Side-chain swaps in a minibinder for a DUF45 protein

The target was a DUF45 domain-containing protein from Thermodesulfobacteriota.

Target sequence: MDTVNTIHIPGVGVACLHRSRRARRMSISVTASGEVRVTLPHGGTVSQAEAFLCERSAWVAAHRQKACLLRLHHKRLTGIHRPVSRKNAEILLRERLDHLARKYGFPCNKVSIRNQKSRWGSCSADNNISINQKLARLPDRLIDFVLLHELVHTRVKNHSKDFWLELGKYVCDDVETLRREFRQYRLDLL

Starting binder sequence: MKRKELEKKFIKAMNLMAAIHAVITKEDAEVDDEELDKLVDQLADILDMSEKSKKKAKKALKSKNQKAKDAIFTELIEKVDEYFEYHNEEMEKQ

Backbone model:
Amino acid sequence: MDTVNTIHIPGVGVACLHRSRRARRMSISVTASGEVRVTLPHGGTVSQAEAFLCERSAWVAAHRQKACLLRLHHKRLTGIHRPVSRKNAEILLRERLDHLARKYGFPCNKVSIRNQKSRWGSCSADNNISINQKLARLPDRLIDFVLLHELVHTRVKNHSKDFWLELGKYVCDDVETLRREFRQYRLDLL
Amino acid sequence: MKRKELEKKFIKAMNLMAAIHAVITKEDAEVDDEELDKLVDQLADILDMSEKSKKKAKKALKSKNQKAKDAIFTELIEKVDEYFEYHNEEMEKQ
Repeated sequence: MDTVNTIHIPGVGVACLHRSRRARRMSISVTASGEVRVTLPHGGTVSQAEAFLCERSAWVAAHRQKACLLRLHHKRLTGIHRPVSRKNAEILLRERLDHLARKYGFPCNKVSIRNQKSRWGSCSADNNISINQKLARLPDRLIDFVLLHELVHTRVKNHSKDFWLELGKYVCDDVETLRREFRQYRLDLL
Repeated sequence: MKRKELEKKFIKAMNLMAAIHAVITKEDAEVDDEELDKLVDQLADILDMSEKSKKKAKKALKSKNQKAKDAIFTELIEKVDEYFEYHNEEMEKQ
């Protein structure tokens, strides 16, 4: 169903309008995919949104350029890895997680391989572990880093000093080096 | 700083980032070190980068190590985000 909340602006293109009762002023955002959104406060009109966007078309273009650069850069970081189907990603991640859990004796209950938009993985209080299937697109050392991060949560439920010391026992490199490398990979760009 | 000035700085910073990206993604090794230094200098001036950060970026971008180039590019984008998020928040307080 098409929304009547889209507008077409010279120099910007298509923008999505979002009416918000909580917003006090009009604002623009650009998503990682380059989608332009305008938030209208109560009483804001479509004409006001059009004028606002036209006035800021160069700003919008610059934010789209940033989104494009991030996508291009991220594609280089991930595009040299072998293609991984969704089925093969689940097999690879489940087998690797099971291997690490057995090798180091981590007590995990249920394991789920998901395709979530905003999380790489999680561990519940009951040691139910969820892993994002897109993790399979990262280098092997970072796959292990994330899997071990969740497995260590079966023993240490927070991110205290004890957690990082425990994680350091199992990873193949310095934890801070792995964290810096991992930050280059953005889930919202995959 | 006025909103229009901040917006102009952001546009220039992103043009500089695009130029840096184009240089570090070239497959032939014809990189002009002087041109790259100028791009970093201009970006550093916009972002109020320390001399230490500026030298680190120049060294990494000129290395033959592609992993170092990719890592510093990510750091520079993060510095752009931090700078402009900070100044936009300061304007919102006024």

All structures and binding effects described here were predicted by computation, and none was measured.

1. The first mutant was R3Q+F10A+T74I. In the binder's first helix, R3 sat near the like charge of target R56 and F10 rested on target A62 and H63; in its fourth helix, T74 hydrogen-bonded to target H73 and touched Q184. Predicted binding was weaker than for the starting design. Q3 only grazed R56, and A10 only grazed A62. I74 still touched H73 but had no hydroxyl to bond with it, and binder D70 lost its backbone hydrogen bond to that histidine. Removing a ring and these polar links probably outweighed any charge relief.

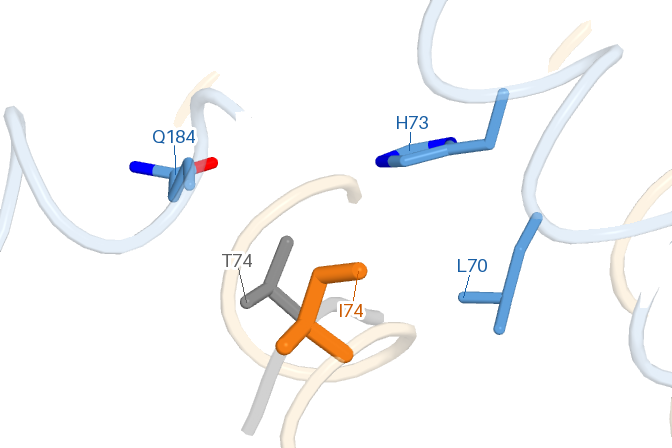
T74I beside target L70, H73 and Q184, with the old side chain in gray, the new one in orange and target residues in blue. These views use one predicted model apiece and draw its polar contacts as dashes; the text follows the consensus of the predictions, so the two can differ.

2. E7F+F73L+D81T changed both helices. Binder E7 had formed a salt bridge with target R56 and leaned on W59, binder F73 had lain against target H73, and binder D81 had paired with target K66. The swaps were predicted to impair binding severely. The mutant could not be placed reliably on the target, so its contacts were unknown. Removing two acids that faced positive charges, along with an aromatic ring, was a plausible cause.

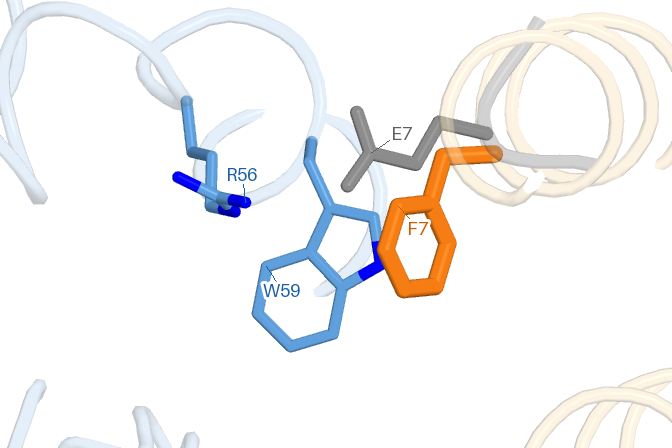
E7F with target R56 and W59, the mutant superimposed on the earlier design's pose.

3. Next came A18W+H21S+T25W, along the first helix. Binder A18 had touched target L69, H21 had met L69 and L72, and T25 had rested against R76. This mutant was expected to be a much weaker binder, and its position on the target was uncertain. Tryptophans may have been too bulky for sites held by small residues, while serine offered little to cover the target's leucines.

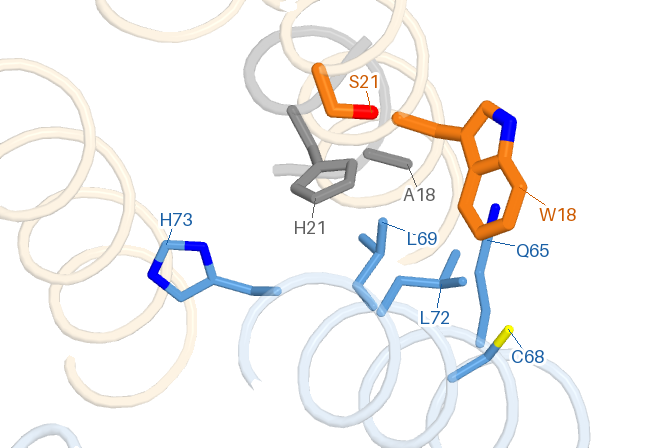
A18W and H21S with target Q65, C68, L69, L72 and H73.

4. T25I+F73K replaced the binder threonine beside target R76 and the binder phenylalanine against target H73. The pair was predicted to be very harmful, again with no dependable model of the complex. Lysine would have traded a flat ring for a positive charge near R76, a likely mismatch, but the loss of the threonine hydroxyl could also have mattered.

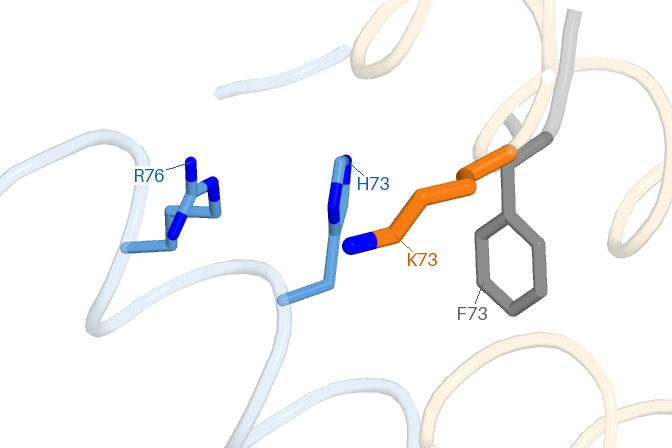
F73K with target H73 and R76.

5. In E7Q+F10Q+M14F, the outgoing binder residues were E7, which met target R56 and W59, F10, which covered A62 and H63, and M14, which lay along K66. Predicted binding was far weaker. Q7 touched A58 and W59 but made no salt bridge, Q10 kept only A62, and F14 met Q65 and K66. Nearby, binder I11 shifted from target A58 to A61, and binder A18 left L69. Losing both the charge pair and the ring at 10 probably hurt, and the rigid F14 may have nudged the helix.

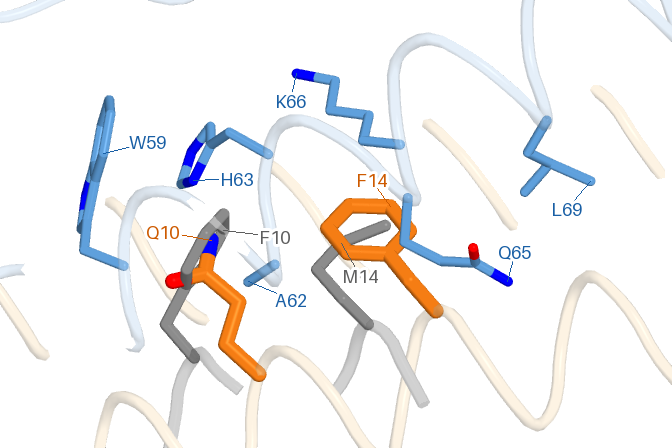
M14F and F10Q with target W59, A62, H63, Q65, K66 and L69.

6. E7I+M14F+E92D revisited binder E7, the partner of target R56 and W59, and M14, beside target K66. It also shortened binder E92, which had paired with R25 in a target loop. These swaps were expected to reduce affinity. I7 touched A58 and W59, F14 reached K66 and L69, and D92 made no lasting contact. Extra hydrophobic surface apparently did not make up for the lost salt bridges, though the swaps could not be weighed separately.

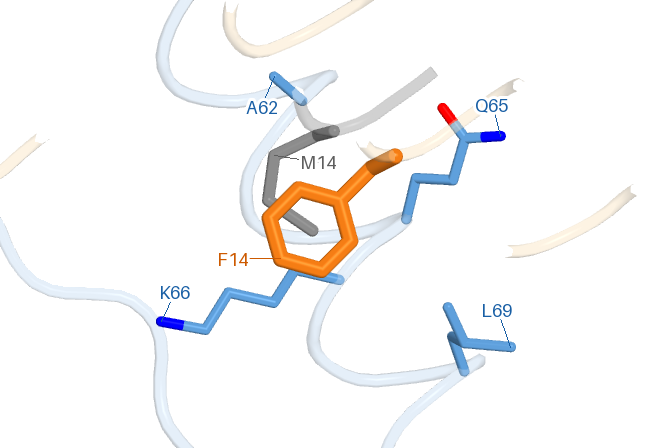
M14F with target A62, Q65, K66 and L69.

7. F10Y+E78A added a hydroxyl to the binder ring lying on target A62 and H63, and removed the binder acid paired with target R183. The combination was predicted to be harmful. Y10 kept the same neighbours, while A78 fell out of contact. The missing salt bridge was the visible change, but a hydroxyl poorly accommodated at position 10 could equally have been responsible.

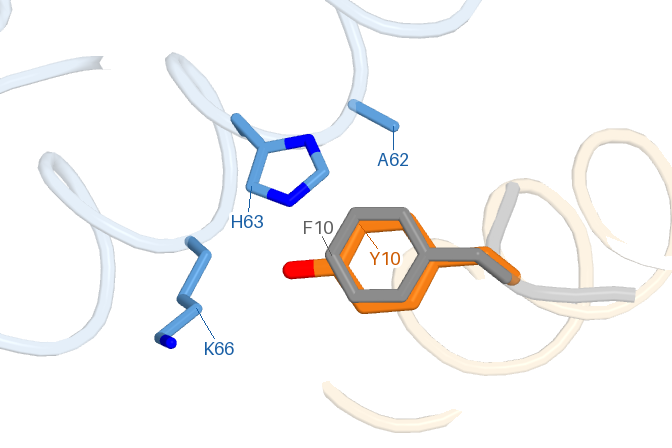
F10Y with target A62, H63 and K66.

8. E7D+H21Y shortened the binder acid facing target R56 and W59 and enlarged the binder ring on target L69 and L72. The swaps were predicted to improve binding, and this mutant became the best design so far. D7 kept the salt bridge and added a hydrogen bond to W59. Y21 kept both leucines, extended to target H73 and R76, and hydrogen-bonded to the backbone of L72. Tyrosine's longer reach and the retained negative charge seemed a good fit, though either swap could have supplied the gain.

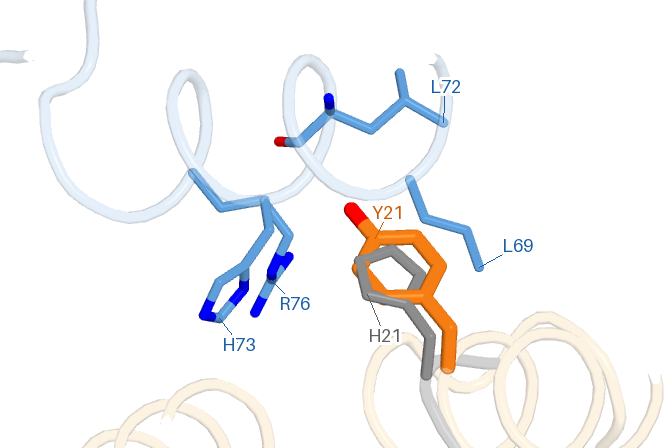
H21Y with target L69, L72, H73 and R76.

9. I11A+A71I+T74Y was built on that design. Binder I11 had touched target A58 and W59, A71 had lacked a stable partner, and T74 had hydrogen-bonded to target H73. The result was expected to be a much stronger binder and became the best design so far, carrying all three swaps forward with D7 and Y21. Y74 spread across target L70, H73, R183 and Q184 and hydrogen-bonded to the backbone of R183. I71 reached R180 and E181, while A11 kept only A58. The larger residues probably filled open space between two target helices, using the nonpolar stems of long polar side chains. The smaller A11 may have let the first helix settle, since binder F10 now met target W59.

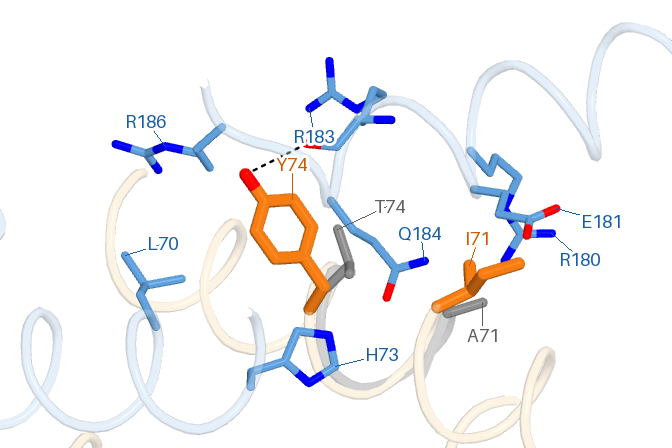
T74Y and A71I with target L70, H73, R180, E181, R183, Q184 and R186, the earlier binder superimposed on the mutant's pose.

10. T25R+E75R+E78D altered three binder residues facing target arginines: T25 touched R76, while E75 and E78 formed salt bridges with R180 and R183. Predicted binding was much weaker than for the best design so far. Binder R25 and R75 now sat beside the like charges of R76 and R180, and D78 made no stable contact. Binder Y21 also lost its backbone hydrogen bond, and I71 left R180. Charge repulsion was the likeliest explanation.

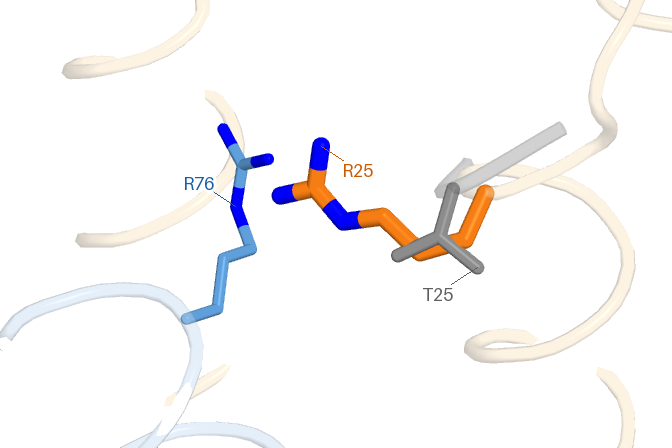
T25R with target R76.

11. K8E+A18Q reversed the charge of binder K8, which only brushed target A58, and lengthened binder A18, which touched target L69. The pair was predicted to be harmless, with no clear gain, and was not kept. E8 stayed peripheral, while Q18 retained L69 and hydrogen-bonded to Q65. An exposed hydrogen bond often adds little because it replaces bonds to water, which may have been the case here.

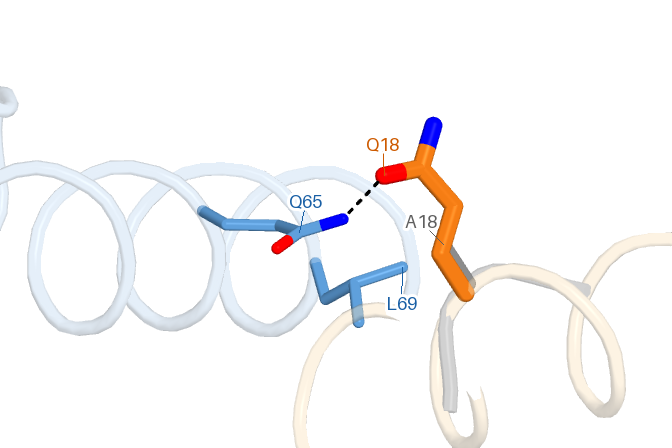
A18Q with target Q65 and L69.

12. A18D+E78Q put an acid at the binder position beside target L69 and neutralized the binder partner of target R183. Affinity was expected to stay about the same, so the best design so far stood. D18 traded L69 for a hydrogen bond to Q65, and Q78 merely skimmed L70. Binder R3 gained a salt bridge with target E55. Unless such gains masked its loss, the E78 salt bridge mattered little, which cast more suspicion on F10Y in mutant 7.

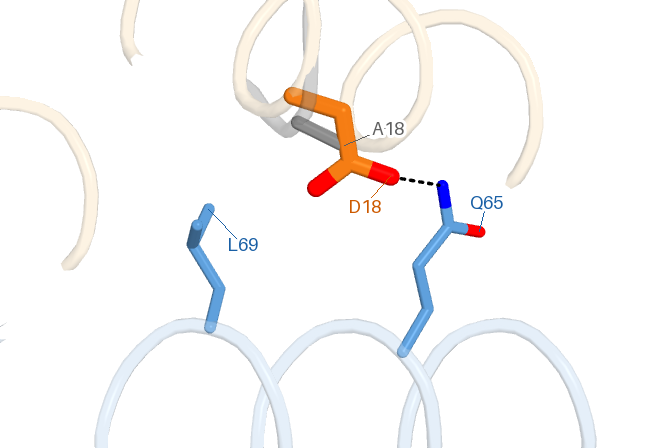
A18D with target Q65 and L69.

13. D7E+F73E restored glutamate at binder position 7, where aspartate had met target R56, A58 and W59, and replaced the binder ring against target H73. The swaps were predicted to impair binding. E7 kept R56 and W59, and E73 gained a hydrogen bond to H73 and a salt bridge with R76. However, binder F10 left target W59, and binder Y21 and N88 lost their hydrogen bonds to target L72 and R56. The new polar links may not have repaid the loss of the ring, or the longer E7 may have disturbed the fit.

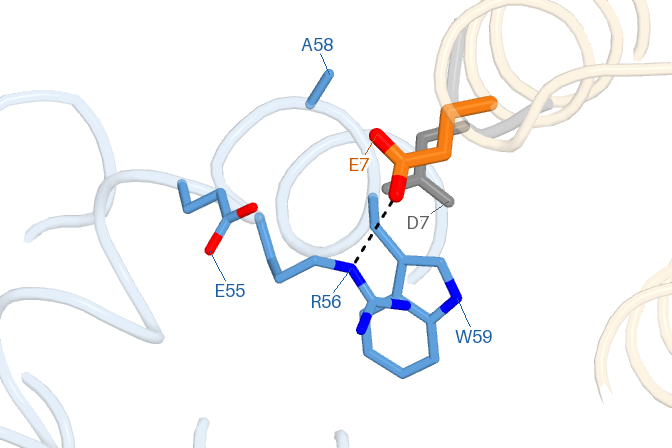
D7E with target E55, R56, A58 and W59.

14. R3V+E78S+E92R removed the binder arginine lying against target R56 and the binder acids paired with target R183 and R25. Predicted binding was essentially unchanged, and the swaps were not retained. V3 still touched R56, S78 lost contact, and R92 sat near the like charge of R25. Relief of repulsion at position 3 may have offset the losses, or these outer charge pairs may simply have contributed little.

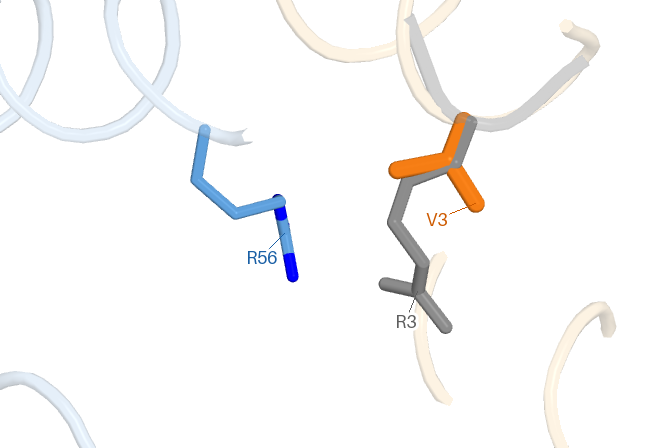
R3V with target R56.

15. K67M+E75R changed binder K67, which touched target E181 near the like charge of R141, and binder E75, the partner of target R180. This mutant was expected to be a weaker binder. M67 kept the E181 contact without the repulsion, but R75 found no stable partner. As in mutant 10, losing the acid opposite R180 was a likely cost, although E75R was never tested alone.

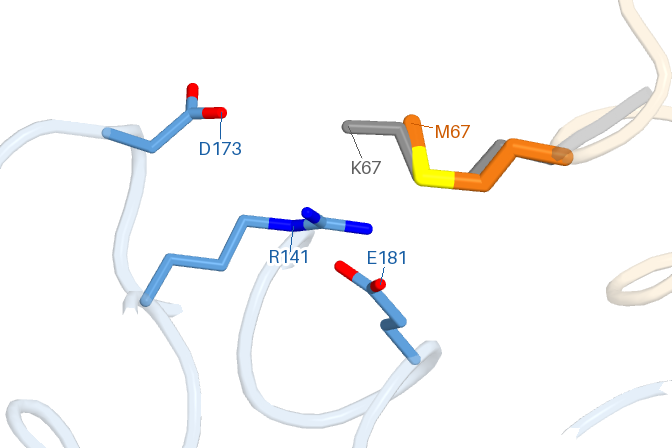
K67M with target R141, D173 and E181.

16. A11I+M14L+Y74T returned two binder positions to their starting residues and put a branched side chain at 14. A11 had touched target A58, M14 had lain along A62, Q65 and K66, and Y74 had spanned L70, H73, R183 and Q184. The swaps were expected to reduce affinity. L14 kept methionine's partners, but I11 only grazed A62, and binder D7 lost its salt bridge with target R56. T74 hydrogen-bonded to H73 and touched Q184, giving up L70 and R183. This suggested that A11, Y74 or both had contributed in mutant 9, though M14L might have carried its own cost.

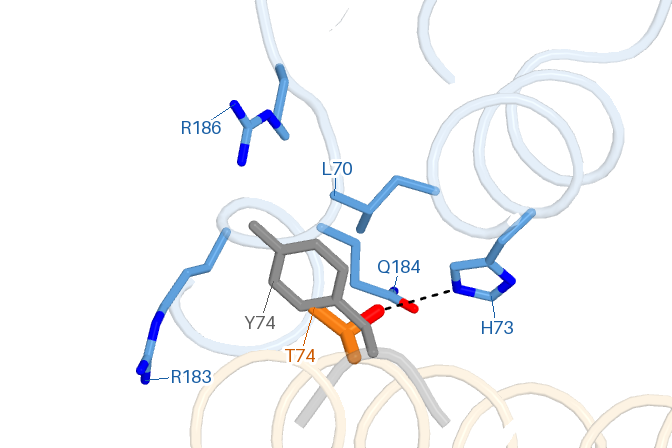
Y74T with target L70, H73, R183, Q184 and R186.

The best design overall was mutant 9, which carried E7D+I11A+H21Y+A71I+T74Y. Its predicted binding was far stronger than that of the starting design, and its interface was modelled with confidence.

Final binder sequence: MKRKELDKKFAKAMNLMAAIYAVITKEDAEVDDEELDKLVDQLADILDMSEKSKKKAKKALKSKNQKAKDIIFYELIEKVDEYFEYHNEEMEKQ

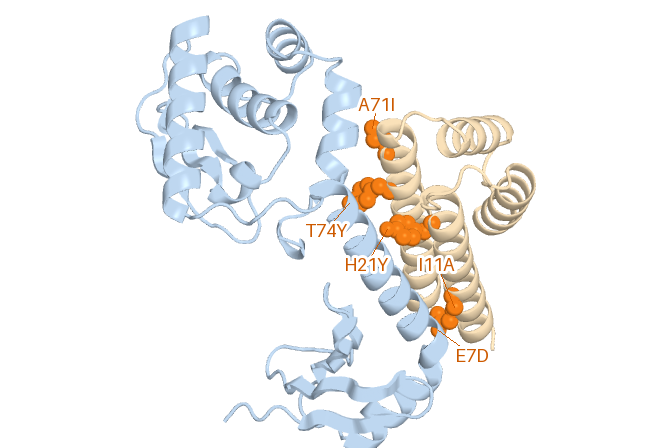
The whole final complex, with the target in pale blue, the binder in pale orange and side chains that differ from the start as orange spheres.

The predictions favored a binder that laid two helices against the target's helical stretch from E55 to L77 and its patch from R180 to Q184. Tyrosines at binder positions 21 and 74 each covered a broad surface and hydrogen-bonded to the target backbone, with isoleucine at 71 and a small alanine at 11 alongside. Every mutant that replaced binder F10, M14, T25 or F73 had weaker predicted binding, which argued for keeping the two rings, the flexible methionine and the small threonine. Since swaps always came in groups, these individual assignments remained inferences.

On this arginine-rich surface, the predictions also favored acids at binder position 7, preferably aspartate, facing target R56, and at 75, facing R180. Binder D70 and D81 paired with target R76 and K66, though the evidence for needing them was thinner. Binder positions 3, 8, 18, 78 and 92 tolerated at least some changes. The changes to avoid, by these predictions, were positive charges at 25, 73 or 75, tryptophans at 18 and 25, and loss of the acid at 7 or the aromatic rings.